Antibody variants against the copper chaperone CopZ

The target was the copper chaperone CopZ: MTAETDTPQTTDSCCSPAGSCHGGAADVRIEPTAQTTAVYEVKGMTCGHCEGAVSSEIAEIAGVTSVEAVAATGQVTVTSEAPLTEEAVRAAVDEAGYELVGRTA

The starting antibody Fv, with its heavy chain (HC) and light chain (LC) each numbered sequentially, was: VH: QVQLQQSGPRLVRPSQTLSLTCAISGDSISSEYAENSWIRQSPSRGLEWLGRTRLKISWKNDYAVSVKSRITVNPDTSRNQFTLQLNSVTPEDTALYYCAREEHVNYDDYRSYWGQGTLVTVSS VL: QSALTQPASVSGSPGQSITISCTGTSSDIGGYGYVSWYQQHPDKAPKVLLYDNTKRPSGVSSRFSGSKSGNTASLTISGLQAEDQADYHCSSYDRHNLLVFGGGTKLTVL

Co-folded model of the target and the binder:
Amino acid sequence: MTAETDTPQTTDSCCSPAGSCHGGAADVRIEPTAQTTAVYEVKGMTCGHCEGAVSSEIAEIAGVTSVEAVAATGQVTVTSEAPLTEEAVRAAVDEAGYELVGRTA
Amino acid sequence: QVQLQQSGPRLVRPSQTLSLTCAISGDSISSEYAENSWIRQSPSRGLEWLGRTRLKISWKNDYAVSVKSRITVNPDTSRNQFTLQLNSVTPEDTALYYCAREEHVNYDDYRSYWGQGTLVTVSS
Amino acid sequence: QSALTQPASVSGSPGQSITISCTGTSSDIGGYGYVSWYQQHPDKAPKVLLYDNTKRPSGVSSRFSGSKSGNTASLTISGLQAEDQADYHCSSYDRHNLLVFGGGTKLTVL
């Protein structure tokens, strides 16, 4: 059916789309695979364009799903499908023109 | 009150190194919110950003791709100035050279200062 | 050739509003962005009118305003005055946080 694969998981569901799976048919939520969140300290961000530079470079690392850089605190929160190496994050931060101090969480 | 004062030669022979100096008064070059840049202007190319030096944990330099193999921009903290060295110049490097300082103090506090320019001619 | 495209010239009469465009790509204006605008009178260094797309430094008249949509940024000068006759340049940071300029626009006040 249709459901020939109603879920994004690697296994198929046997439930028909019409619905005996009433509780799930119209409001199916599929949790992503495991995600990793890390927080880094980045020196030199003083403004919005600085936040954008860091976020854009980190977002290009394979597997990154979200980035939030905050100049006021110097903290950059990165969510990814798998743990990132510090080397990759440092390269991205350096490419943006800033300096990775380290990981704080 | 911040002022930039440029100095350096106005005539350079092809294949030599062009060296210019920008002295800063009224603030320290060692401000983490500041970027100190060289920009040149010619009738055929307009304004062209060449590179910058700025202080983070350590001094970081960034250069335009077009000149990256030939350019160095260095701070001199003891003299509160920064320099441009452009190696292996050709007549295409003839331009009016400016130094500039941009201060990104916070989200809403931005300041910009420019030197008066140095017209450099590259010819034999 | 310039990384960003501006019209070579624009003109207007005193009291009118004019707009100068600056077009780049998704790798600069359309993505990372942060556009600045500069006014340059003959034989003078450029002066910043706008930064971060729309913000004015202290002391710059509110007659200058900026906007950005997609890959194009715009400078609008309202209430055009004779002293606005000058060259106008745009710049943007690219995706590597390097600065690129437009080719410049000569504004003539008729």

All structures were computed, and the effects on binding are predictions that have not been checked by experiment.

The first candidate, LC Y32W/R95K, ranked level with the starting design, which remained the template. The larger ring of LC Trp32 extended a contact with target Gly52 to Ser55 and Ser56. LC Lys95, however, only grazed target Glu57 and Glu60, whereas arginine had formed a salt bridge with Glu60. Gain and loss may have offset each other.

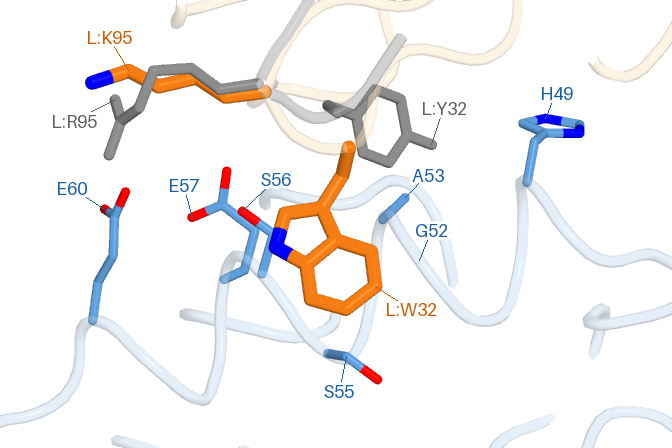
LC Y32W/R95K is shown near target Gly52, Ser55, Ser56 and Glu60, with old side chains in gray, new ones in orange and target residues in blue. Here and below, any dashes link polar atoms that lie close in one sampled model; only those that persist from model to model count as bonds in the text.

LC Y32I/Y34P had a negative predicted effect. In the template, LC Tyr32 lay against target Gly52, while LC Tyr34 covered target Gly48 and His49 and hydrogen-bonded to the Gly48 backbone. The candidate could not be placed reliably. Glycines leave a helix surface open to flat rings, so losing the tyrosines was a plausible cost, as was distortion of the loop by proline.

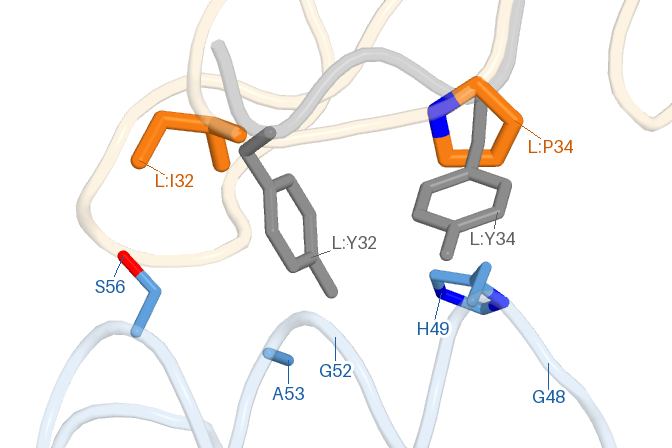
LC Y32I/Y34P is laid onto the template's pose beside target Gly48, His49 and Gly52.

HC Y107F left the ranking essentially unchanged. Without its hydroxyl, this CDR-H3 residue lost a hydrogen bond to target Glu51, but the ring still met Cys47, Gly48 and Ala71 and now reached Thr46. Ring packing apparently sufficed in this setting. The template kept its tyrosine.

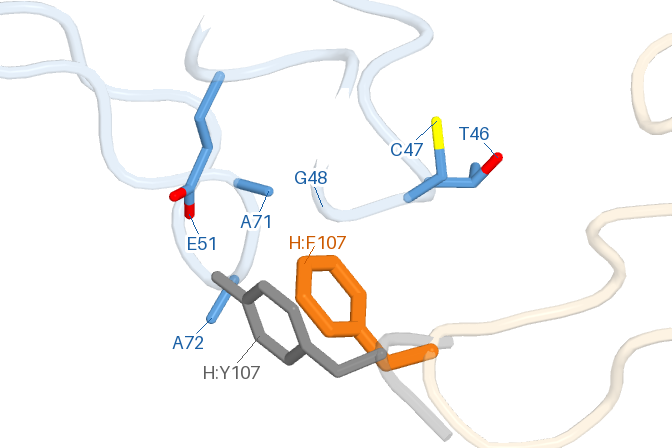
HC Y107F appears among target Thr46, Cys47, Gly48, Glu51 and Ala71.

The candidate HC K56R/Y107D ranked worse and gave no dependable model of the complex. HC Lys56 had rested on target Tyr98, and HC Tyr107 had lain beside target Glu51. Replacing the ring with aspartate would remove packing and bring like charges together, although the arginine may also have contributed.

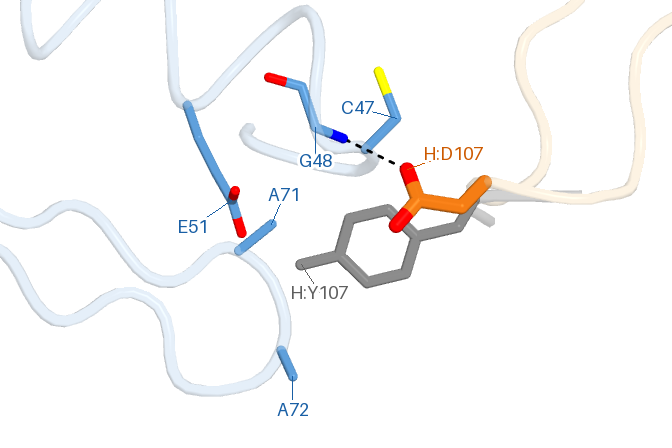
HC Y107D is shown with target Cys47, Glu51 and Ala71.

With LC Y34R/H96F, the predicted effect was negative. A flexible cation replaced the ring that had covered target Gly48 and His49, and phenylalanine replaced a histidine lying just within reach of target Glu57. The new pose was too uncertain to show which mutation mattered.

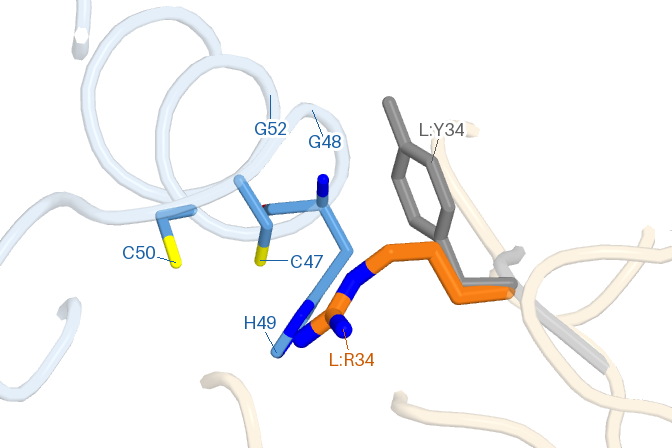
LC Y34R is superimposed on the template's pose near target Gly48, His49 and Gly52.

LC Y93D, in CDR-L3, ranked far better and became the template. Tyrosine had packed against target His49, which aspartate scarcely reached, so the local contact did not explain the gain. Elsewhere, HC Lys60 gained a hydrogen bond to the backbone of target Glu95 and LC Tyr32 met target Ala59, although HC Asp62 came near the like charge of target Glu95. The smaller side chain may have let the whole interface settle differently.

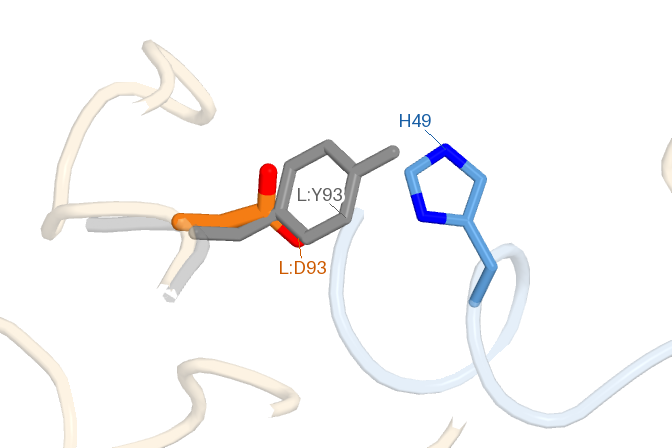
LC Y93D is shown beside target His49, with the earlier binder laid onto the new pose.

HC Y107F with LC D93A ranked far worse than this new template, and its placement was unresolved. HC Tyr107 had by now been hydrogen-bonding to target Glu51 and the backbone of Ala71 and Ala72, bonds that a phenylalanine side chain cannot make. Since HC Y107F had been neutral earlier, either the hydroxyl had grown more important or LC Asp93 mattered beyond its slight contact with target His49.

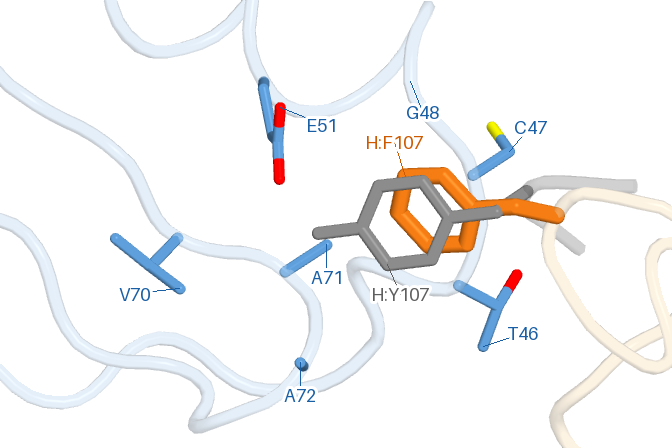
HC Y107F is drawn with target Cys47, Glu51, Ala71 and Ala72.

The predicted effect of HC R54V/K60R/Y107L was negative. HC Val54 lost arginine's faint contact with target Glu95 and Ala96. HC Arg60 bonded to the backbone of target Asp94 and Glu95 but lacked lysine's salt bridge to Glu95. HC Leu107 packed against target Thr46, Cys47 and Ala72 without tyrosine's hydrogen bonds. The lost polar contacts offered a likely explanation, though no single mutation could be blamed.

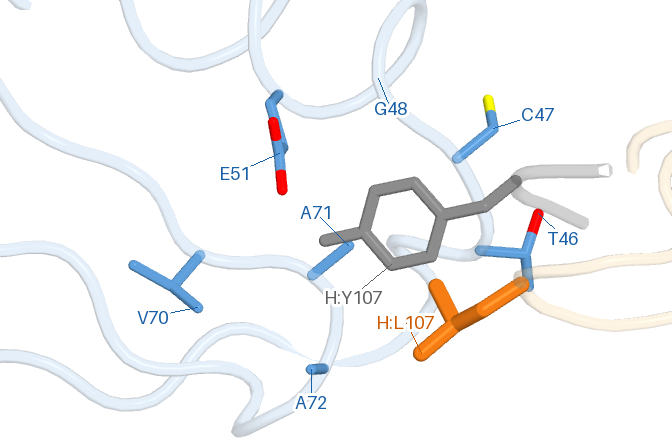
HC Y107L appears near target Thr46, Cys47, Glu51 and Ala72.

Combining HC R54Q with LC R95Y gave a candidate that ranked far worse. HC Gln54 made no lasting contact, and LC Tyr95 lay against target His49, whereas arginine had met target Glu60. The antibody also shifted on CopZ, suggesting that one or both arginines had helped orient it toward acidic parts of the surface.

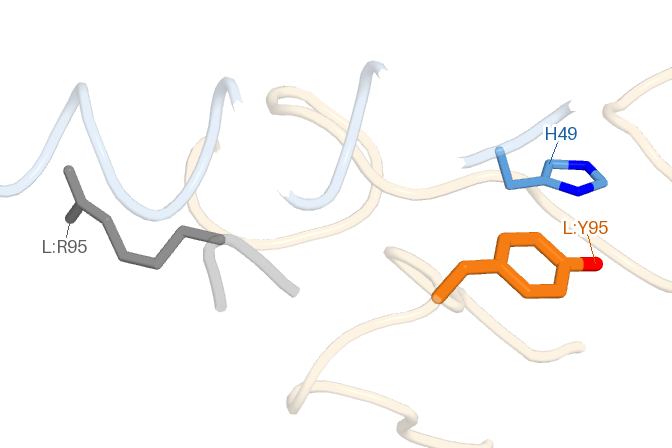
LC R95Y is shown with target His49, the earlier binder being laid onto the new pose.

HC H104F with LC N97W had a positive predicted effect, and both mutations entered the template. HC Phe104 kept histidine's contacts, a main-chain hydrogen bond to target Thr46 and packing against Cys47 and His49. LC Asn97 had hydrogen-bonded to target Ala53 and Ser56; tryptophan instead spread across His49, Gly52, Ala53 and Ser56 and bonded to His49. An indole suits a helix face of such small residues and may have supplied the gain, but it was not tested alone.

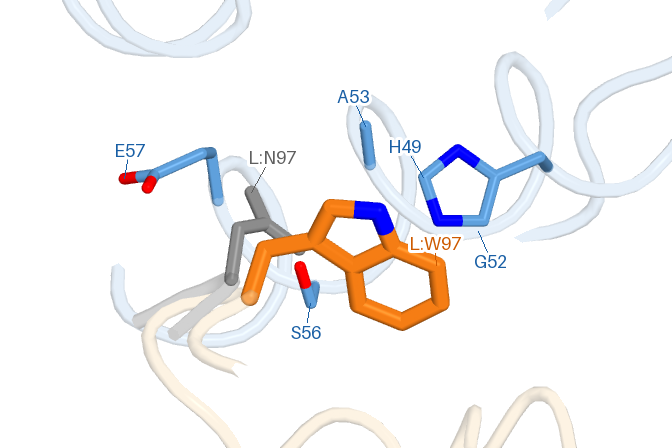
LC N97W is drawn beside target His49, Gly52, Ala53 and Ser56.

HC V105I with LC D93Y/D94E ranked better and was carried forward as the template. HC Ile105, like valine, only brushed target Thr46, and neither residue at LC 94 held a steady contact. The restored LC Tyr93 packed against target His49 and now hydrogen-bonded to it, while LC His96 gained a bond to target Glu57. HC Phe104 lost its contacts with target Thr46 and Cys47. Because removing LC Tyr93 had helped earlier, its value may have depended on its neighbors, or the other mutations may have outweighed its cost.

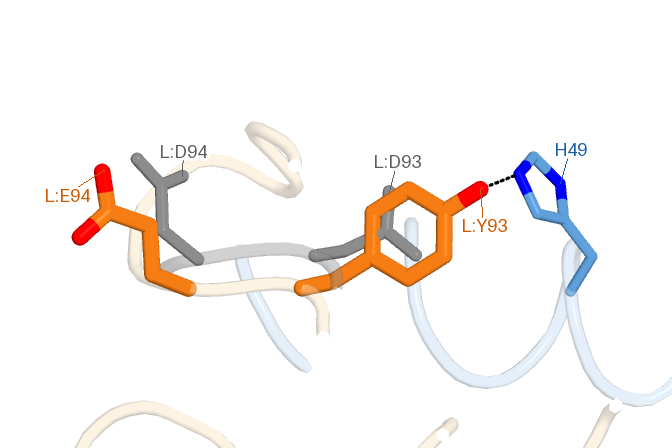
LC D93Y/D94E is shown with target His49.

For HC F104Y alone, the predicted effect was strongly negative. The ring stayed against target His49 and also reached Cys47. However, LC Tyr93 lost its hydrogen bond to target His49, and HC Glu35 gained one. The added hydroxyl seemed to disturb the arrangement around that histidine, and may also have been costly to bury.

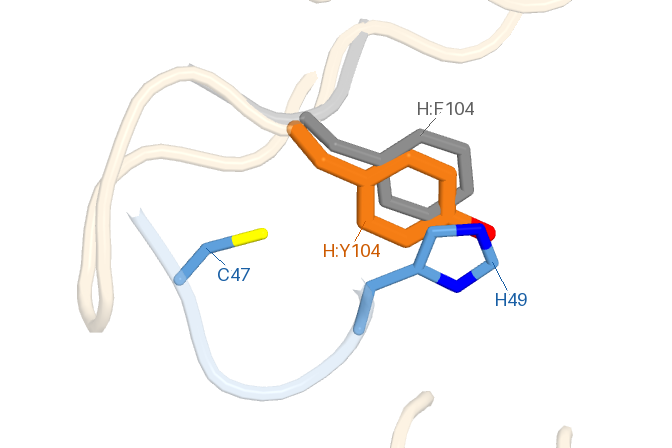
HC F104Y appears next to target Cys47 and His49.

A candidate carrying HC F104H and LC Y32T/Y93Q ranked worse. HC His104 still met target His49, and LC Thr32 made a hydrogen bond to target Ser56 where tyrosine had only skimmed the helix. LC Gln93 lost tyrosine's packing and bond to target His49. A less aromatic, more polar enclosure of that histidine may have outweighed the new bond.

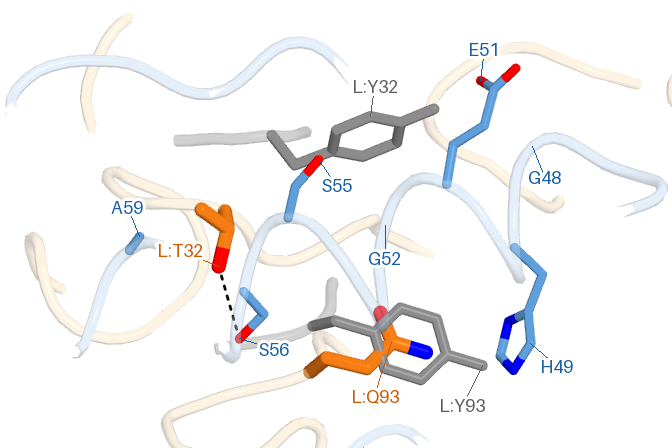
LC Y32T/Y93Q is drawn near target His49, Gly52, Ser55 and Ser56.

HC R54W with LC W97M ranked far worse. HC Trp54 lay against target His49, giving up arginine's hydrogen bond to the backbone of target Ala96. LC Met97 covered much the same helix surface as tryptophan but made no hydrogen bond to target His49. Each mutation thus removed a polar contact, for which packing apparently did not compensate.

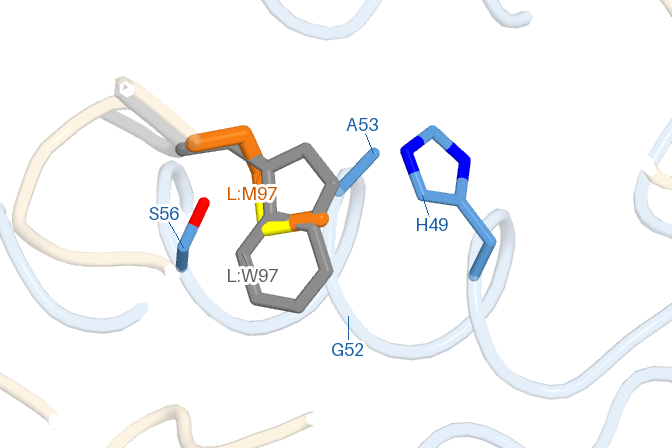
LC W97M is shown against target His49, Gly52, Ala53 and Ser56.

HC I105L/N106S with LC Y93R was predicted to be about neutral, and the template stood. Both HC positions remained at the fringe of the interface, near target Thr46 and Cys47. LC Arg93 largely withdrew from target His49, while HC Glu35 gained packing and a hydrogen bond there. Tyrosine at LC 93 therefore appeared replaceable in this combination.

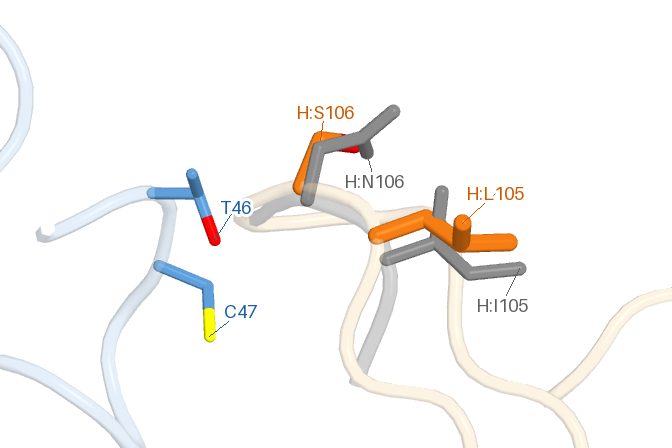
HC I105L/N106S appears beside target Thr46 and Cys47.

LC Y32K/W97S had a negative predicted effect. LC Lys32 packed against target Gly52, which tyrosine had only grazed. LC Ser97 kept just a faint contact with target Ala53, losing the indole's broad packing and its bond to target His49. That loss was the likelier cause, though the mutations were not separated.

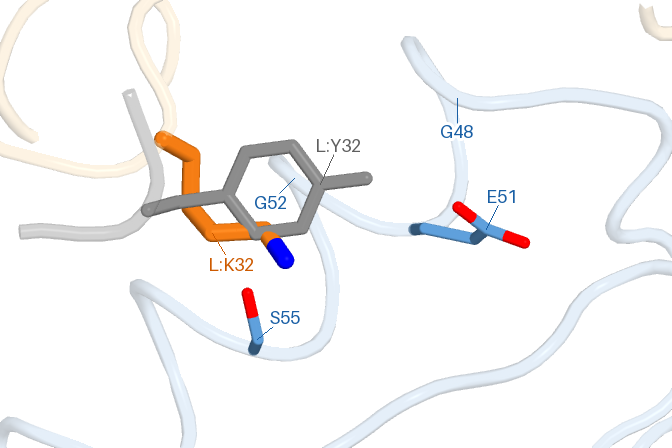
LC Y32K is drawn with target Gly48, Glu51, Gly52 and Ser55.

The best design overall was the template formed by HC V105I with LC D93Y/D94E. It had a confidently modeled interface and ranked far better than the start, from which it differed by HC H104F/V105I and LC D94E/N97W.

Its sequence was: VH: QVQLQQSGPRLVRPSQTLSLTCAISGDSISSEYAENSWIRQSPSRGLEWLGRTRLKISWKNDYAVSVKSRITVNPDTSRNQFTLQLNSVTPEDTALYYCAREEFINYDDYRSYWGQGTLVTVSS VL: QSALTQPASVSGSPGQSITISCTGTSSDIGGYGYVSWYQQHPDKAPKVLLYDNTKRPSGVSSRFSGSKSGNTASLTISGLQAEDQADYHCSSYERHWLLVFGGGTKLTVL

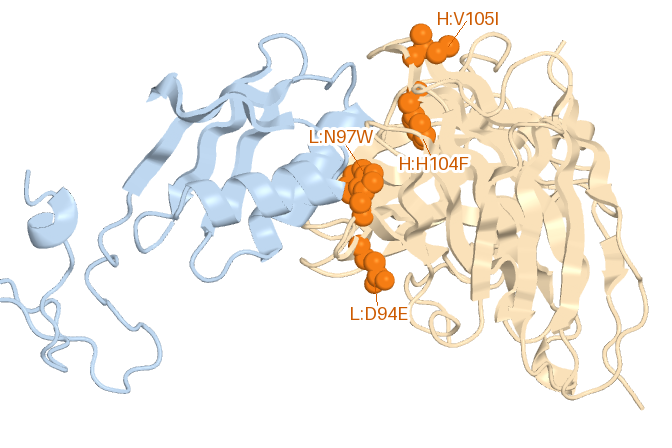
The whole final complex is shown with CopZ in pale blue, the antibody in pale orange and the side chains that differ from the start as orange spheres.

The predictions favored a binder that surrounded target His49 and the adjacent small helix residues with aromatic side chains: phenylalanine at HC 104, tyrosine at LC 34 and a hydrogen-bonding tryptophan at LC 97. LC Tyr93 joined this group, but the preference there varied with context. At HC 107 they favored a ring against target Cys47 and Ala71, with tyrosine adding bonds to target Glu51 and the backbone of Ala71 and Ala72.

Around this center, the models favored polar and basic residues. LC Arg95 and His96 faced target Glu60 and Glu57, while HC Arg54, Lys56 and Lys60 hydrogen-bonded along the target stretch from Asp94 to Tyr98. The clearest substitution to avoid was tyrosine at HC 104. Combined mutations also argued, less directly, against removing the rings at LC 34, LC 97 and HC 107, replacing HC Arg54, or giving up the positive charge at LC 95.